Substitutions in a minibinder against a YgiT-type zinc finger protein

The target, a YgiT-type zinc finger domain protein from Paenibacillus: MSSQCDRCKKEIIHMTTTSERPFNGGTLIVTDVPVTKCDCEEDVPLADSALMAGYARMLTTHNIVGNVTVSLKDIAKNFSLQDFLPRNAAL

The starting binder, of 65 residues: NPQVISNIRFYLEMMRELIVAIYLFHRMNRGSEEGRRHIRRALRMLIRIIRMFIEYLRKVRRALQ

A model of the two together, with the target as the first chain:
């Protein structure tokens, strides 16, 4: 990972966090989410935010109820973003 | 049809999530080779999702005929 932020010139810190997202039946809790942080910004790596959103929608679609905890690595291991996207155009 | 609207909204949400993530990540990380690799991978994913969305919209149009 790069050592300095292009904007603020300060050191970029790499850490993990726990992200919480609501879905229809409860709360999705995603552990071990990598973030990059500097004095001016905090970013989740590129596709990870979208994966978590897709997983939450899948829980809603399957009528899951309650709090669900899963690691980001496990989501990424078993799913890609395209797995969460609807393909049927039932009218 | 509420299901079609919900599906379209979800495609747009996913694309928005990726676009925002790419923009923010690029602002912080464009100077590193690893950062550029992550951005390229995410752009390829975004293009794939756009293609799937277009195909989905074609299916919706055909179903309305």
């Amino acid at each position: 990972m790069s050592s300095q932020c292009d904007r603020c010139k300060k050191e970029i810190i790499h850490m993990t966090t726990t992200s919480e997202r609501p879905f229809n039946g409860g709360t999705l809790i995603v552990t071990d989410v990598p973030v990059t942080k500097c004095d001016c910004e905090e970013d989740v790596p590129l596709a990870d935010s979208a994966l978590m959103a897709g997983y939450a929608r899948m829980l809603t679609t399957h009528n899951i109820v309650g709090n669900v905890t899963v690691s980001l690595k496990d989501i990424a291991k078993n799913f890609s973003l395209q797995d969460f996207l609807p393909r049927n155009a039932a009218l | 049809n509420p299901q079609v609207i919900s599906n379209i909204r979800f495609y747009l949400e996913m694309m928005r999530e990726l676009i925002v993530a790419i923009y923010l990540f690029h602002r912080m990380n464009r100077g590193s080779e690893e950062g550029r690799r992550h951005i390229r991978r995410a752009l390829r994913m975004l293009i794939r999702i756009i293609r799937m969305f277009i195909e989905y919209l074609r299916k919706v149009r055909r179903a309305l005929q």

The binder's two helices cover a largely hydrophobic surface that includes target L46, A50, L81, L85 and P86. The end of helix 1 and the connecting loop meet the cysteine-rich region around target C5, D6 and C38. All structures and binding outcomes here are computed predictions, with no experimental measurement behind them.

Substitutions are always in the binder. Each variant is made from, and compared with, the template, meaning the best design so far.

1. R to Q at position 27, with L to I at position 64, lowers predicted affinity. In the template, binder R27 forms a salt bridge with target E41, despite the like charge of target R7 nearby, and binder L64 rests on target L91. The variant cannot be placed reliably on the target, and neither substitution can be singled out.

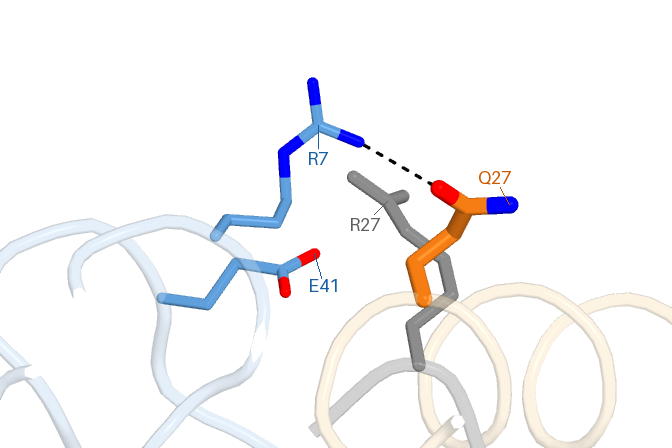
R to Q at binder position 27, with the old side chain in gray, the new one in orange, and target R7 and E41 in blue. Each close-up shows one of several predicted models, with close polar atoms joined by dashes; a bond that most other predictions lack is treated as absent in the text.

2. M to E at position 28 is computed to be unfavorable. The methionine, at the end of helix 1, nestles among target C5, I12, T36, C38 and E41. With glutamate, no dependable complex emerges, probably because a carboxylate is costly to bury, especially beside another acid.

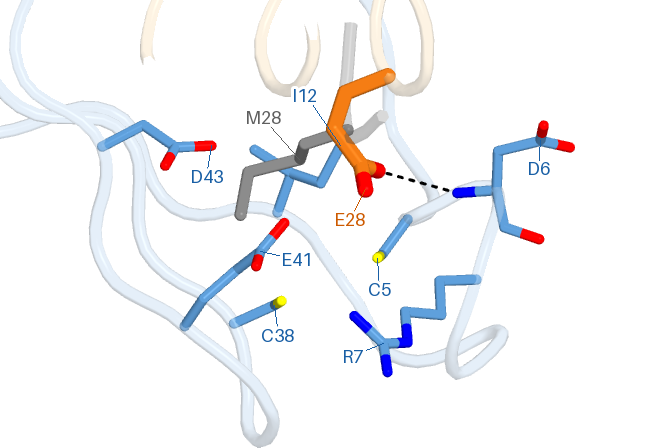
M to E at position 28, among target C5, I12, C38 and E41.

3. With S to Y at position 6 and G to K at position 31, predicted affinity decreases. The serine only grazes target R57, while the loop glycine hydrogen bonds through its backbone to target D6. The variant's placement is uncertain, so its contacts offer no explanation.

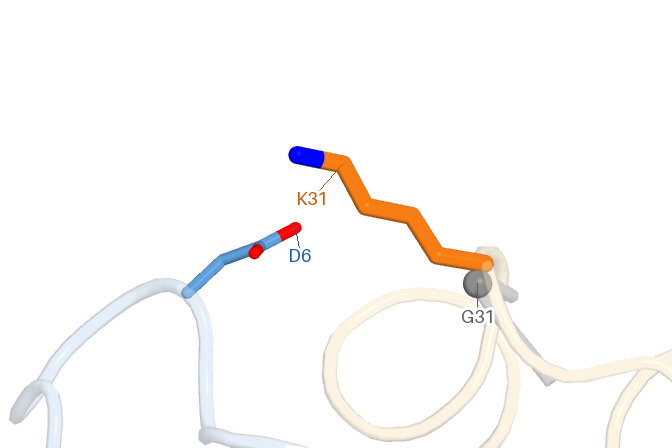
G to K at position 31, beside target D6.

4. V to R at position 60 leaves predicted affinity about the same. Packing against target A89 gives way to a hydrogen bond with that residue's backbone, while binder N1 leaves target L91 and binder K59 loses its bond to target R87. Gains and losses may cancel, and the template keeps valine.

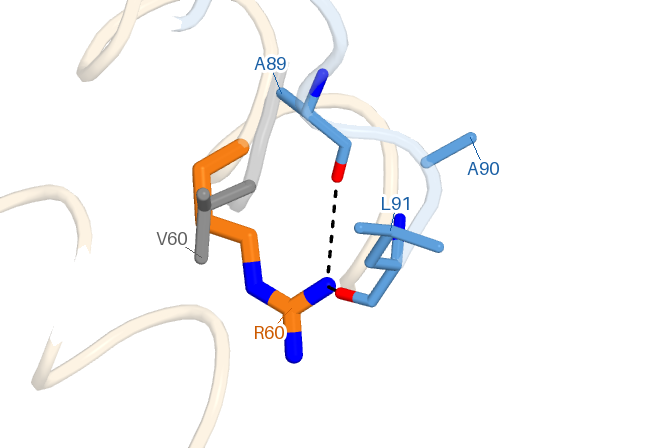
V to R at position 60, near target A89, A90 and L91.

5. Predicted affinity is lower for Y to V at position 11 with H to F at position 38. The tyrosine lies against target L85 and P86 and hydrogen bonds to the proline's backbone; the histidine touches target L46. No convincing binding mode remains. Valine lacks tyrosine's reach and hydroxyl, a plausible cause, though position 38 may contribute.

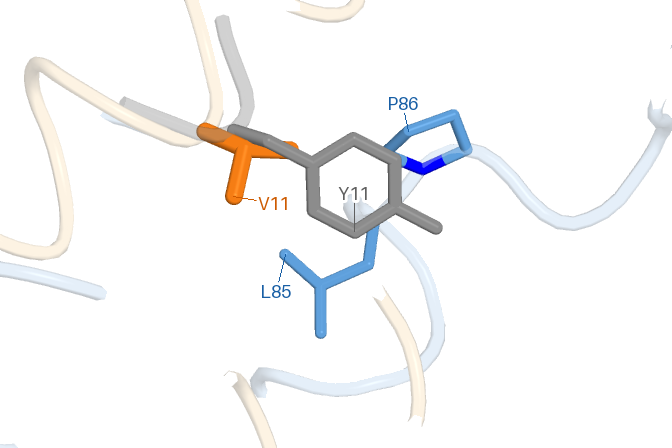
Y to V at position 11, with target L85 and P86.

6. F to Y at position 10, together with M to E at position 28, is computed to be unfavorable. The phenylalanine sits against target G54, R57, F84 and L85, but the variant's arrangement is unresolved. Glutamate alone has this effect in variant 2, so little can be concluded about tyrosine.

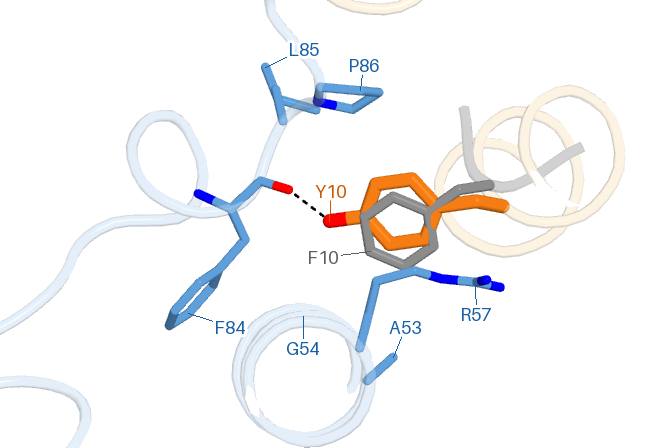
F to Y at position 10, among target G54, R57, F84 and L85.

7. F to I at position 25 and R to M at position 48 increase predicted affinity greatly. Isoleucine keeps the packing on target L46. In helix 2, where arginine only brushes target Q82, methionine fits against target L81, Q82 and L85. A flexible nonpolar chain plausibly suits these leucines better than a charge, although the substitutions are not tested separately. Binder S6 also gains a hydrogen bond to target R57. This variant becomes the template.

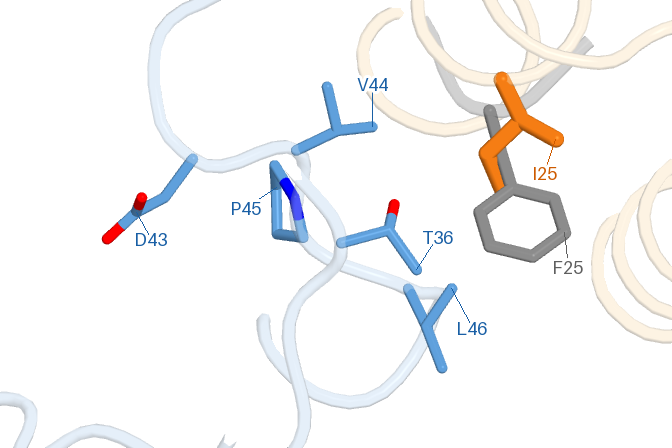
F to I at position 25, near target V44, P45 and L46.

8. Predicted affinity decreases with E to V at position 34 and M to R at position 52. Valine cannot keep the glutamate's hydrogen bond to target H14. Arginine retains the methionine's contact with target L85 but loses target Q82 and R87. The missing bond, the reduced packing or a positive charge near target R87 could each be responsible.

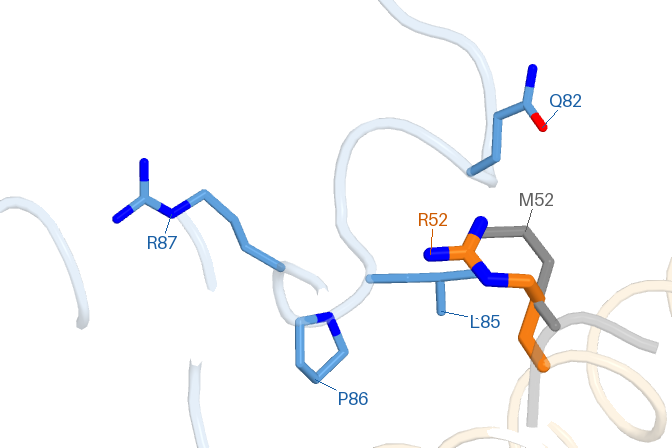
M to R at position 52, with target Q82, L85 and R87.

9. M to I at position 14 with M to E at position 52 is computed to be roughly neutral. Isoleucine preserves packing on target A50 and L81. Glutamate stays against target L85 and forms a salt bridge with target R87, perhaps offsetting packing lost by binder F10, M45 and M48. Neither substitution is carried forward.

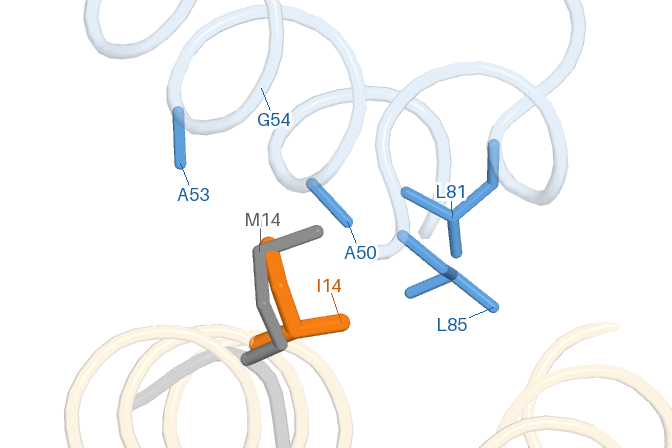
M to I at position 14, near target A50, A53 and L81.

10. For M to W at position 48 with K to Q at position 59, predicted affinity is much lower. Tryptophan meets the same residues as methionine, and glutamine keeps the bond to the backbone of target R87 while adding one to target A89. However, binder M45 loses target L81 and binder M52 loses target Q82. The bulky ring may push its neighbors away, but its effect is not isolated.

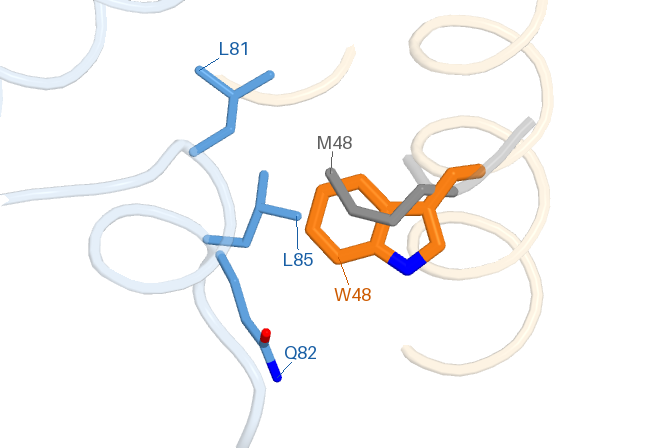
M to W at position 48, against target L81, Q82 and L85.

11. I to T at position 49 increases predicted affinity. This helix 2 position shifts its contact from target L81 to L85, while binder M14 moves from target L81 to A53. A smaller side chain may let the helices settle differently, though the contacts do not clearly explain the gain. The threonine joins the template.

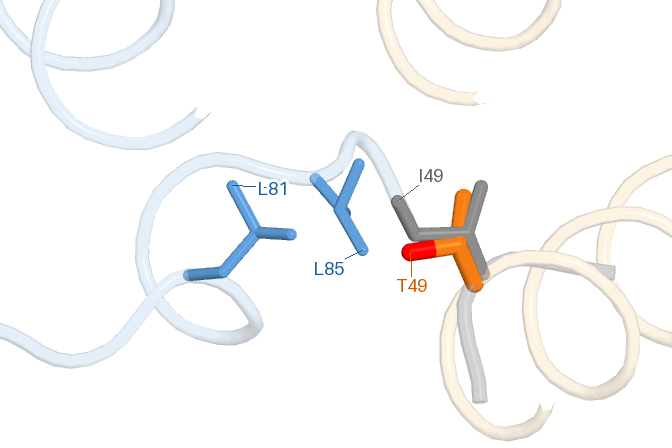
I to T at position 49, with target L81 and L85.

12. F to I at position 10 with R to A at position 41 gives lower predicted affinity. Isoleucine still reaches target R57 and P86 but gives up the ring's contacts with target A53, G54 and L85. Alanine removes a salt bridge to target D48. Either loss could matter.

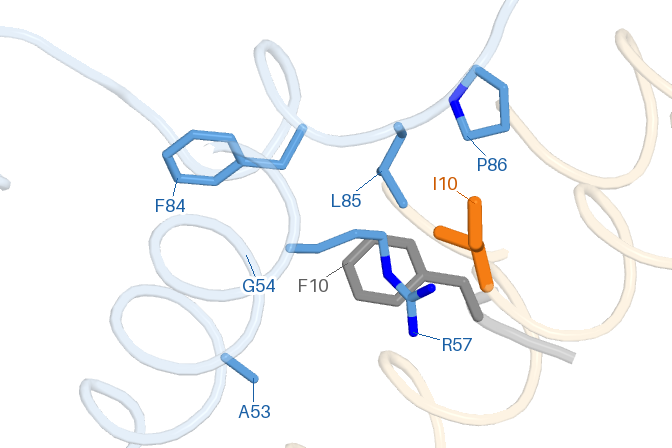
F to I at position 10, among target A53, G54, R57, L85 and P86.

13. F to D at position 10 with M to V at position 14 is computed to be strongly unfavorable. Aspartate and binder E13 both gain salt bridges with target R57, but the ring's packing on target A53, G54 and L85 disappears. Position 14 trades target A50 and A53 for L81 and L85. The new charge pairs apparently cannot make up for lost nonpolar cover on the target helix.

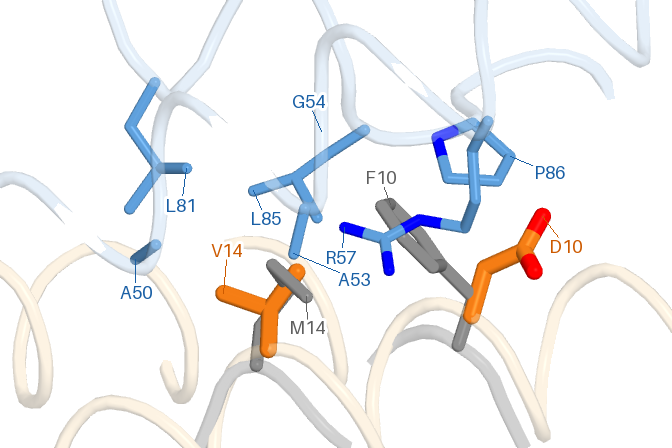
F to D at position 10 and M to V at position 14, near target A50, A53, R57, L81 and L85.

14. N to I at position 29 and K to L at position 59 decrease predicted affinity. In the loop, isoleucine keeps target I12 and adds target T36 but forfeits a hydrogen bond to target S3. Leucine cannot replace the lysine's bond to the backbone of target R87. That bond also vanishes in the neutral variant 4, which tentatively points to position 29.

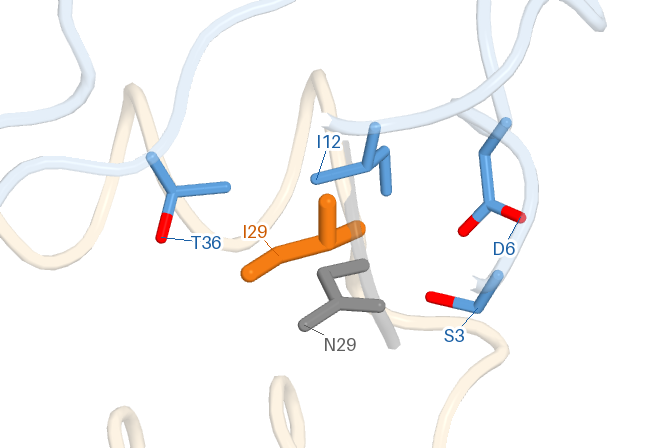
N to I at position 29, with target S3, I12 and T36.

15. Predicted affinity is lower after L to Q at position 24 and R to E at position 41. Position 24 moves from target P45 to V44, and position 41 loses its salt bridge to target D48. Variant 12 also loses this bridge, suggesting that it helps, although both variants carry a second substitution.

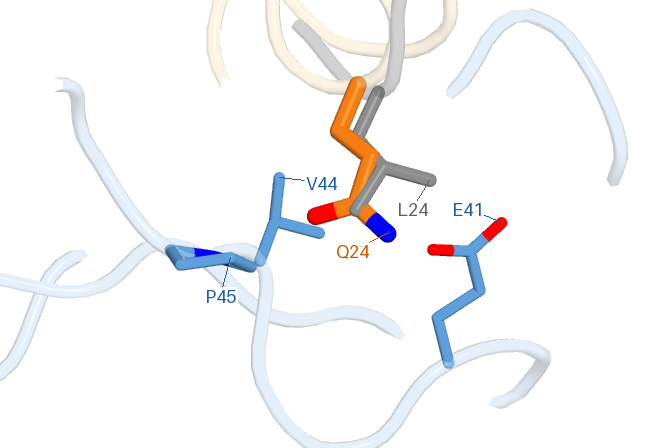
L to Q at position 24, near target E41, V44 and P45.

16. S to T at position 32 makes little difference to predicted affinity. Threonine rests on target S3, which serine hardly reaches, but binder N29 loses its hydrogen bond to that residue. The exchange appears even, and the template is unchanged.

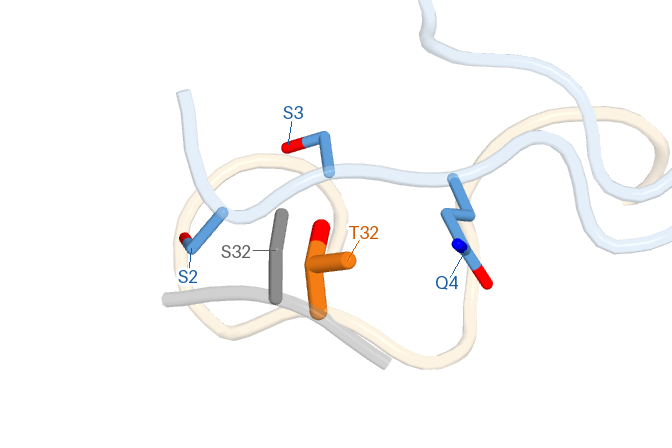
S to T at position 32, beside target S2, S3 and Q4.

17. With R to G at position 30 and G to R at position 31, predicted affinity is higher. In the template these loop positions only skim target D6. Now both hydrogen bond to it through their backbones, and the arginine also packs against it, despite the like charge of target K9 nearby. Binder E34 gains a bond to target S3, and binder R41 one to the backbone of target L46. Moving the flexible glycine may let the loop fit more closely. Both substitutions are kept.

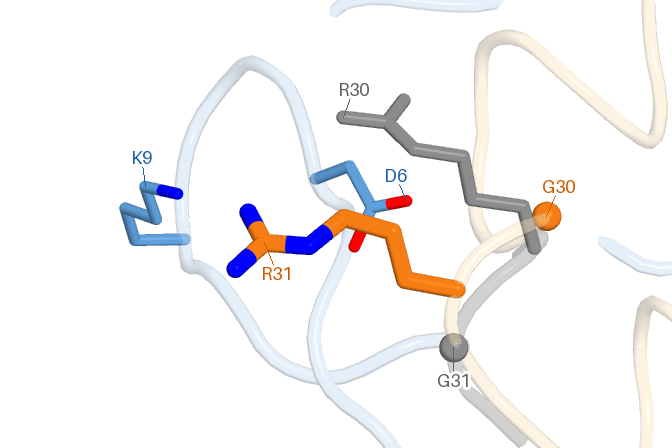
R to G at position 30 and G to R at position 31, with target D6 and K9.

Variant 17 is the best design overall, with much higher predicted affinity than the start. It differs from the starting binder in carrying I25, G30, R31, M48 and T49, and its interface is modelled with confidence.

Its sequence: NPQVISNIRFYLEMMRELIVAIYLIHRMNGRSEEGRRHIRRALRMLIMTIRMFIEYLRKVRRALQ

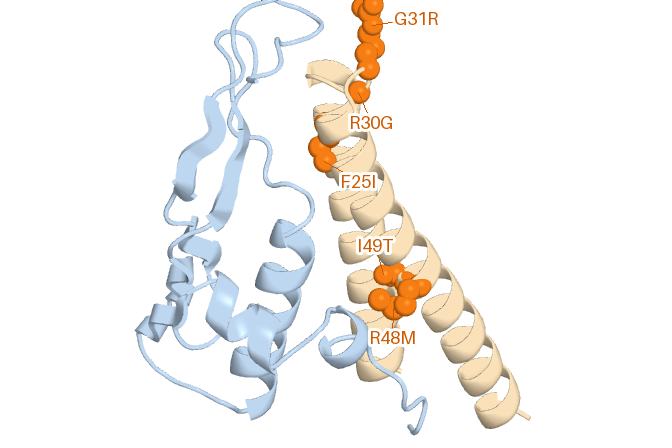
The final complex, with the target in pale blue, the binder in pale orange and side chains that differ from the start as orange spheres.

For this target, the predictions favor a mostly nonpolar binding face. On helix 1, that means aromatic F10 and Y11 against target L85 and P86, a hydrophobic residue such as I25 on target L46, and M28 tucked beside target I12 and T36. On helix 2, it means flexible M48 across target L81, Q82 and L85, with the smaller T49 next to it.

Around this face, the favored designs supply polar partners: a binder G30–R31 backbone for target D6, binder E34 for target S3 and H14, and binder R41 for target D48. Positions 32 and 60 appear more tolerant.

The clearest thing to avoid is glutamate at binder position 28. With less certainty, because the evidence comes from paired substitutions, the predictions also disfavor removing the rings at positions 10 and 11, placing tryptophan at 48 or arginine at 52, and giving up the polar side chains at 29, 34 and 41.